# Fitting a nanobody to a strand-and-loop surface of HpaR

The site on HpaR, a protein from Paracoccaceae, posed a problem of mixed chemistry. Its strands and flanking loops placed methionine, isoleucine and proline beside polar and charged residues, so a binder had to cover nonpolar surface while leaving the polar groups access to water or a suitable partner.

The target sequence was: MGPFRDMLATSGVNEQKWRVLRVLQERGPLELSQVAAEAVLLLSSLTRMVGPMVDEGLISRMTPPEDRRKTIVAITPAGLALVNAHAAHSTAILGRIEAEFGRKRLEALLDLLEDLQKLDLRNGSTAASTRTKR

The starting nanobody (VHH) sequence was: QVQLQESGGGLVQAGGSLRLSCAASGTISSTDPMGWYRQAPGKQREWVAGIFVEGTEFYADFVKGRFTISRDNAKNTVFLQMNSLKPEDTAVYYCNREGNSESEDDDPWGKGTQVTVSS

All structures and changes in binding were computed from modelled complexes, and none was measured. Residues were numbered sequentially along each chain, without an antibody numbering scheme.

In the starting model, binder F52 in CDR2 lay against target P29, S60, R61, M62, I72, V73 and A74. Binder E54, T56 and F58 also met target P29, while binder P33 in CDR1 rested on target S60 and framework W47 covered target P64 and P65. CDR3 reached target D55, R61 and M62.

## CDR3 and CDR2 along the target strands

Upon the CDR3 edit N100W, the complex was predicted to form about as readily as with the starting design. Binder N100 had made a backbone hydrogen bond to target R61, and the tryptophan kept it while also lying against that arginine. Aromatic rings often pair well with arginine, but the added contact brought no evident benefit here, and the edit was not kept.

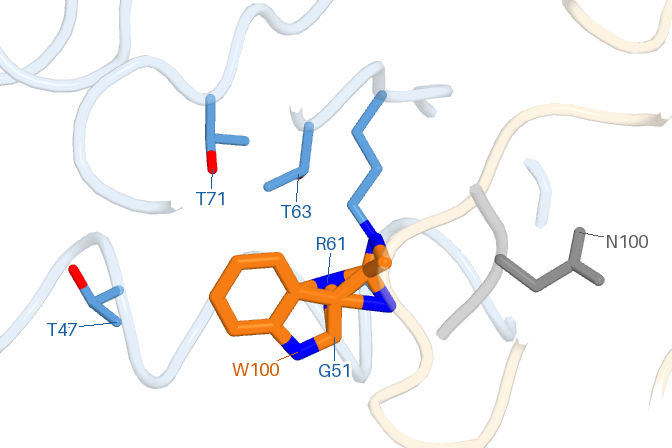
The N100W edit is shown near target R61, T63 and T71, with the old side chain in gray, the new one in orange and target residues in blue. These views use one predicted model apiece and draw its polar contacts as dashes; some don't hold up in repeat predictions, and the text doesn't count them.

According to the structural model, F52L, V53A and S101I together greatly decreased binding to the target. Beforehand, binder F52 had spanned the target strands, V53 had grazed target P77, and S101 had hydrogen-bonded to target D55. The variant could not be placed reliably, so its contacts were unknown. Losing the broad phenyl ring was a plausible cause, although the loss of the serine hydroxyl could also have contributed. The starting design was retained.

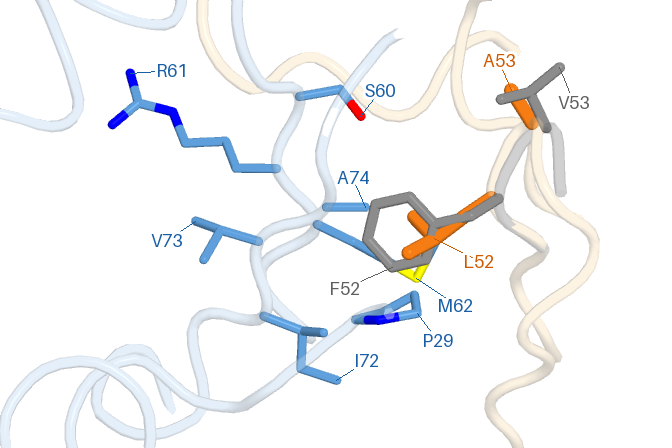
The F52L and V53A edits are shown with target P29, S60 to M62 and I72 to A74.

Next to the best design so far, the variant with G50M, F52M and E54Y was predicted to bind far worse. Binder G50 had lightly touched target M62 and E54 had rested on target P29, but no dependable arrangement emerged after the edits. A flexible methionine may have been a poor substitute for the flat ring at position 52, and the larger residues on either side may have crowded the interface. All three edits were dropped.

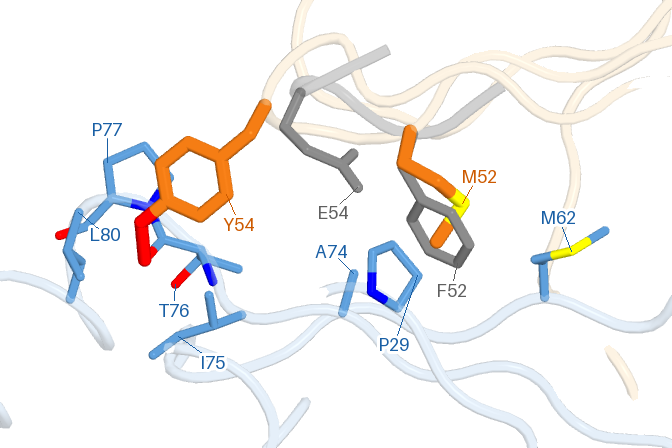
The F52M and E54Y edits are shown near target P29, M62, A74 and P77.

Once F58Y was made, the modelled interaction with the target was strengthened. Binder F58 had contacted target P29, M62 and I72, and the tyrosine kept the latter two. Its hydroxyl may have suited a partly exposed position while the ring still covered nonpolar side chains, but the contacts did not clearly explain the gain. Binder framework residue D61 also came close to target E66, a pairing of like charges that would ordinarily be unfavorable. F58Y was carried forward.

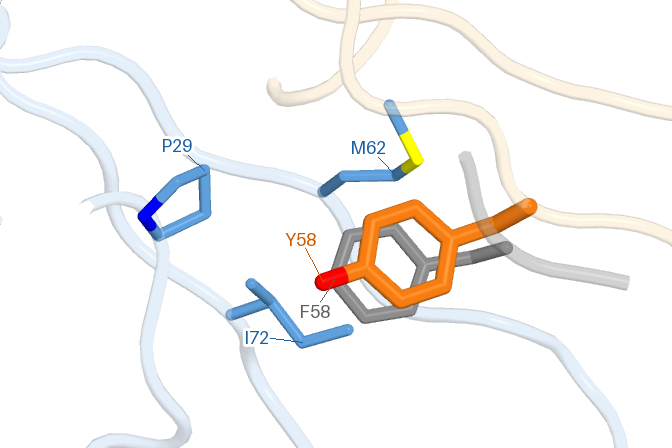
The F58Y edit is shown with target P29, M62 and I72.

## Around target P29, M62 and P77

The edits T56S, E98L and S101L were predicted to leave the nanobody less able to bind the target, and it sat in a different orientation. Binder position 56 lost its contact with target P29, while position 98 moved from target M62 to P29. Binder S101, which by now only brushed target R61, became a leucine lying against target R27 and L30. The leucines may have drawn CDR3 toward another patch at the expense of the original fit. None of these edits was kept.

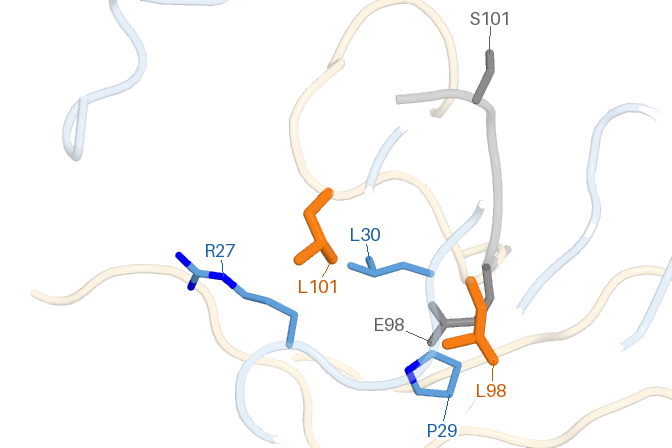
The S101L and E98L edits are shown with target R27, P29 and L30.

Upon the edits V53Y, E54D and E98A, the complex was predicted to form more readily. Binder Y53 settled against target P77, which valine had scarcely reached, while D54 maintained the contact with target P29 and A98 that with target M62. Tyrosine rings stack well on proline, and alanine may have spared the cost of holding a carboxylate beside methionine. The individual contributions could not be separated, and all three edits joined F58Y in the best design so far.

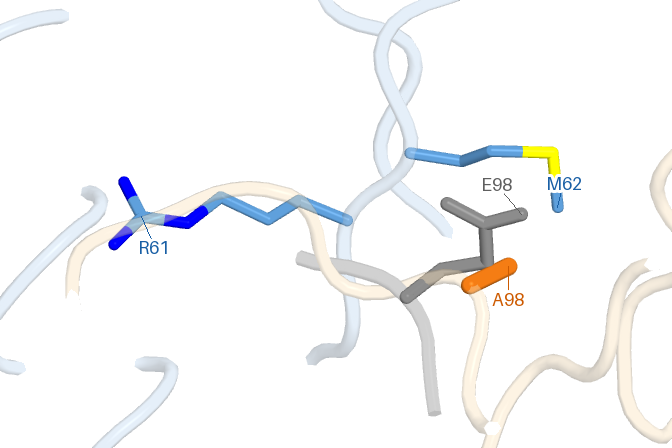
The E98A edit is shown with target R61 and M62.

## CDR3 beside target R61 and T63

According to the structural model, E57G, G99D and N100D increased binding to the target. Binder N100 had no persistent contact at this stage, whereas D100 lay against target R61, formed a salt bridge with it, and hydrogen-bonded to both the backbone and side chain of target T63. A carboxylate suited this cluster of positive charge and hydrogen-bond donors. Binder position 57 stayed clear of the target, and position 99 still only skimmed target R61. The contacts therefore pointed to N100D, although it was not tested alone. All three edits were carried forward.

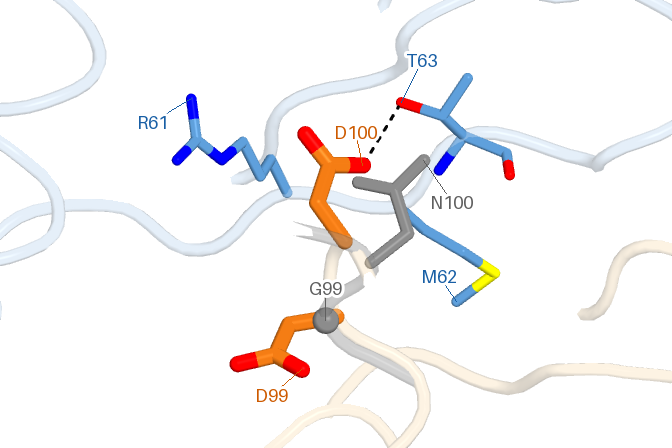
The N100D and G99D edits are shown with target R61, M62 and T63.

Next to the best design so far, the S101Y variant was predicted to bind about equally well. The binder serine had no lasting contact, and the tyrosine made only glancing ones with target R61, T63 and R68. The ring probably buried too little surface to matter, and serine was retained.

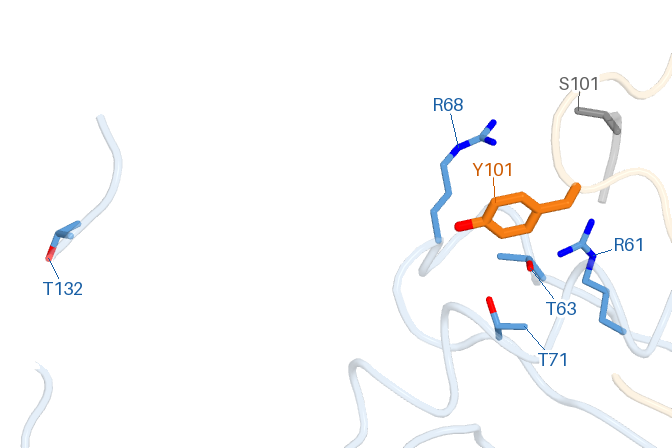
The S101Y edit is shown near target R61, T63 and R68.

## The CDR2 face and the neighboring CDR3 loop

Once I51W, F52Y and Y53V were made, the predicted interaction was severely undermined, and the model found no reliable placement. Binder I51 had only grazed target M62, whereas F52 had covered the strands and Y53 had lain on target P77. Added bulk at position 51, a hydroxyl in the close surroundings of position 52 and loss of the ring at position 53 could each have done harm. The edits were discarded.

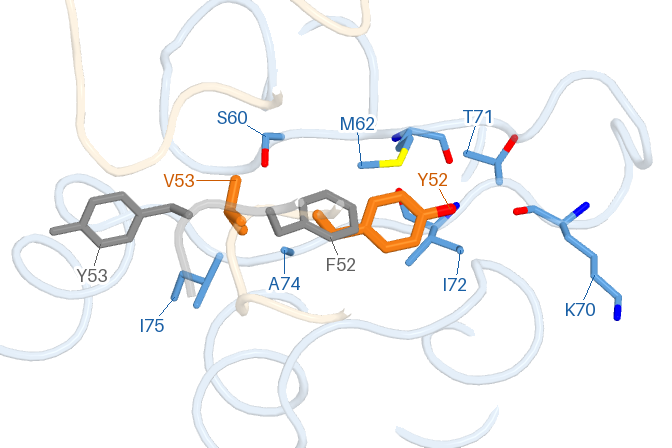
The F52Y and Y53V edits are shown with target S60, M62, I72 and A74.

The edits Y59H, S101A and D105Q were predicted to leave the nanobody about as able to bind as before. None of these binder positions held a persistent target contact before or after, which probably explained their tolerance. The best design so far was unchanged.

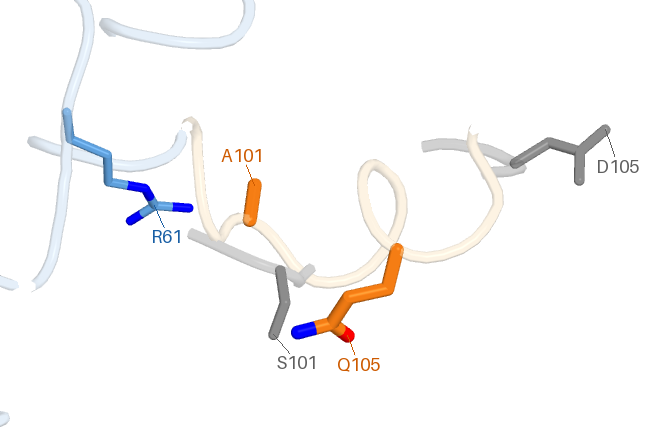
The S101A and D105Q edits are shown with target R61.

Upon the edits I51L, F52Y and A98L, the complex was predicted to form far less readily. All three binder positions had bordered target M62, position 51 only marginally, and the variant had no trustworthy bound structure. Y53 was intact this time, which sharpened suspicion of the hydroxyl at position 52. However, leucine at position 98 had also appeared in an earlier design with weaker predicted binding, and its branched shape may have fitted poorly beside target M62. The edits were not kept.

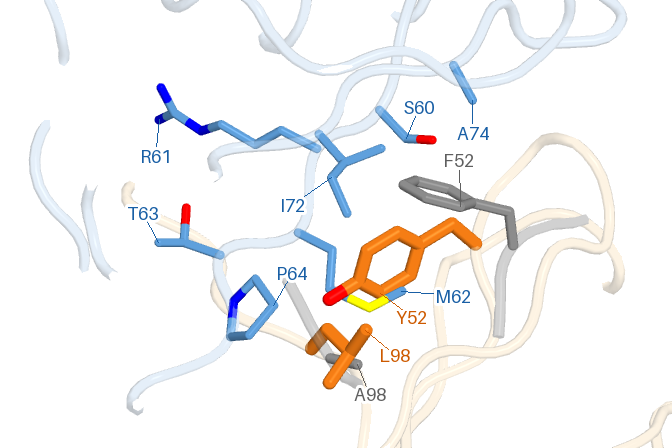
The F52Y and A98L edits are shown with target S60 to P64, I72 and A74.

According to the structural model, I51W, E102D and S103I decreased binding, and the nanobody shifted on the target. Binder W51 touched target M62 as faintly as isoleucine had, D102 newly brushed target R61, and position 103 remained out of contact. Binder D99 gained a hydrogen bond to target T63, yet the design was still set aside. The contacts offered no clear cause, although the bulky tryptophan may have disturbed the seating of CDR2.

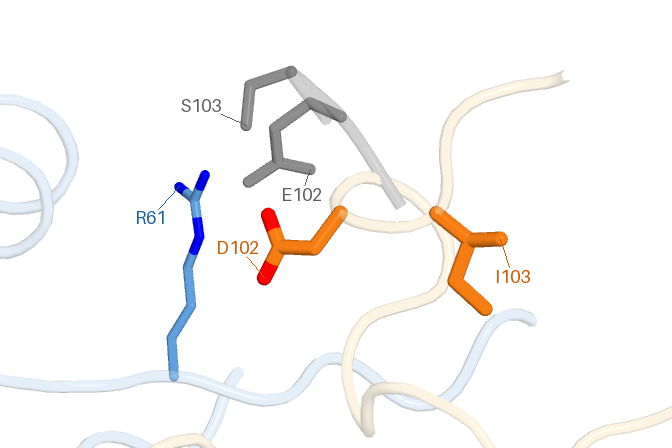
The E102D and S103I edits are shown with target R61.

Next to the best design so far, the variant with F52I, S101L and E102K was predicted to bind far worse. Its position on the target was unresolved. Of the replaced binder residues, only F52 had made sustained contacts, suggesting that branched isoleucine could not reproduce the ring's fit across the strands. A lysine in the loop facing target R61 might also have been unfavorable. None of the edits was retained.

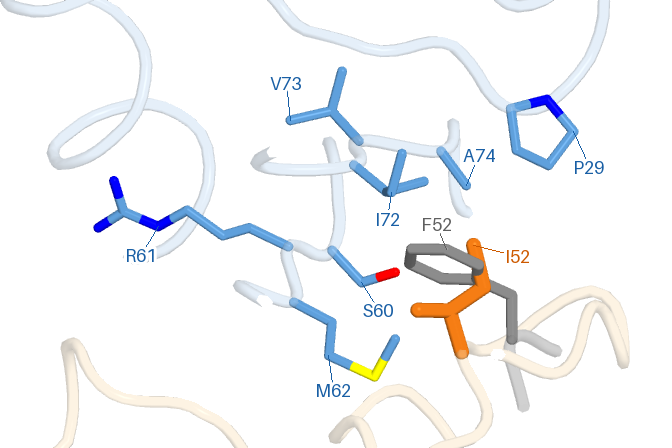
The F52I edit is shown with target P29, S60 to M62 and I72 to A74.

## Outer CDR3, and CDR1 at target S60

Once S103D was made, the predicted interaction stayed much as in the best design so far. Neither serine nor aspartate at this binder position engaged the target consistently, so the added charge probably remained in solvent. The edit was not carried forward.

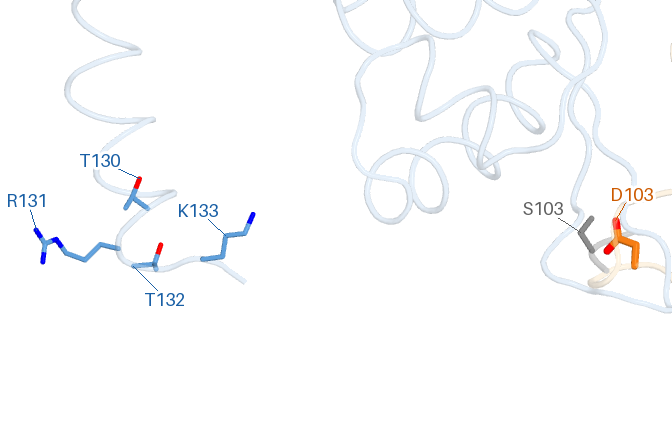
The S103D edit is shown with target T130, R131, T132 and K133.

The edits P33L, S103N and D105E were predicted to leave the nanobody far less able to bind, with no credible bound arrangement. Binder P33 had rested on target S60, while positions 103 and 105 had lacked stable contacts and had tolerated other edits. P33L was thus the likeliest cause, perhaps because leucine needed more room and released the backbone constraint of proline. The edits were dropped.

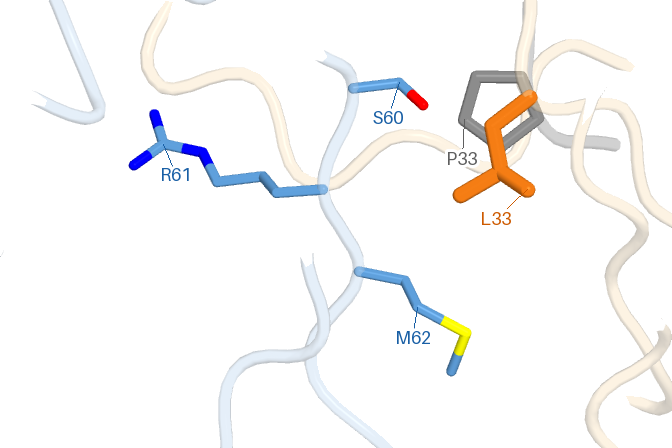
The P33L edit is shown with target S60, R61 and M62.

Upon the edits P33I, F52Y and D100F, the complex was predicted to form far less readily, and its geometry could not be established. The edits altered the binder's contact with target S60, added a hydroxyl to the ring lying across the strands, and removed the carboxylate that had engaged target R61 and T63. Any of these could have contributed, and none was kept.

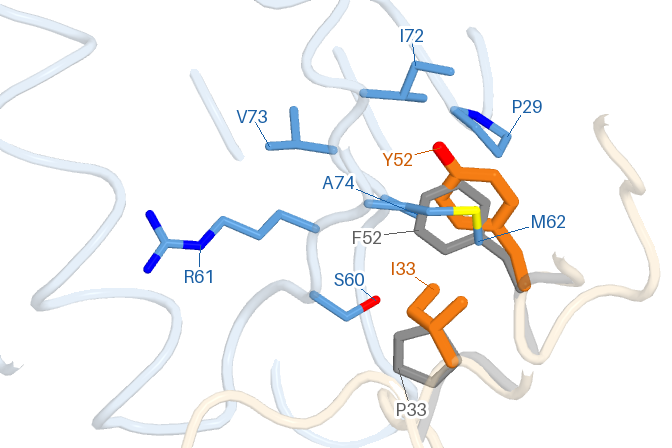
The F52Y and P33I edits are shown with target P29, S60 to M62 and I72 to A74.

## The whole interface

The best design overall combined V53Y, E54D, E57G, F58Y, E98A, G99D and N100D. It was predicted to bind far better than the starting nanobody, with moderate confidence in the modelled interface.

Its sequence was: QVQLQESGGGLVQAGGSLRLSCAASGTISSTDPMGWYRQAPGKQREWVAGIFYDGTGYYADFVKGRFTISRDNAKNTVFLQMNSLKPEDTAVYYCNRADDSESEDDDPWGKGTQVTVSS

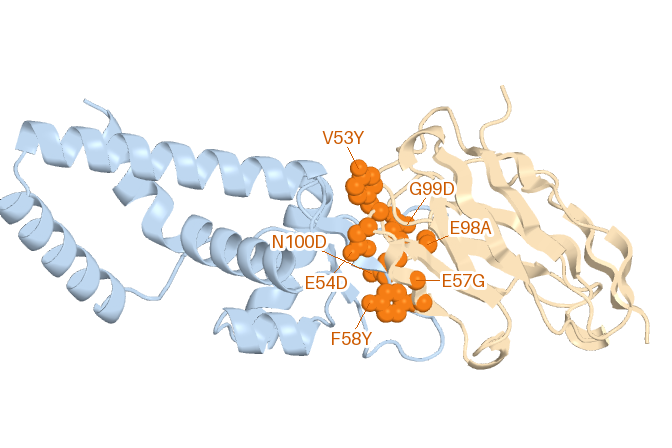
The final complex is shown with the target in pale blue, the binder in pale orange and the side chains that differ from the start as orange spheres.

The predictions favored a binder centered on F52, lying across the target strands around M62 and I72, with compact P33 against target S60. Around this center they favored tyrosine at binder position 58 on target M62 and I72. As parts of combined edits, they also favored an aromatic ring at position 53 on target P77, a small nonpolar residue at position 98 beside target M62, and aspartate at position 100 for target R61 and T63. Binder T31 on target P77, W47 on target P64 and P65, and D54 and T56 on target P29 completed the packing.

The predictions disfavored every design that replaced binder F52, even with tyrosine, or that replaced P33, although neither position was edited alone. Designs with tryptophan at position 51 or leucine at position 98 also fared poorly. Edits at the outlying binder positions 59, 101, 103 and 105 were sometimes tolerated, but none appeared in a design with better predicted binding.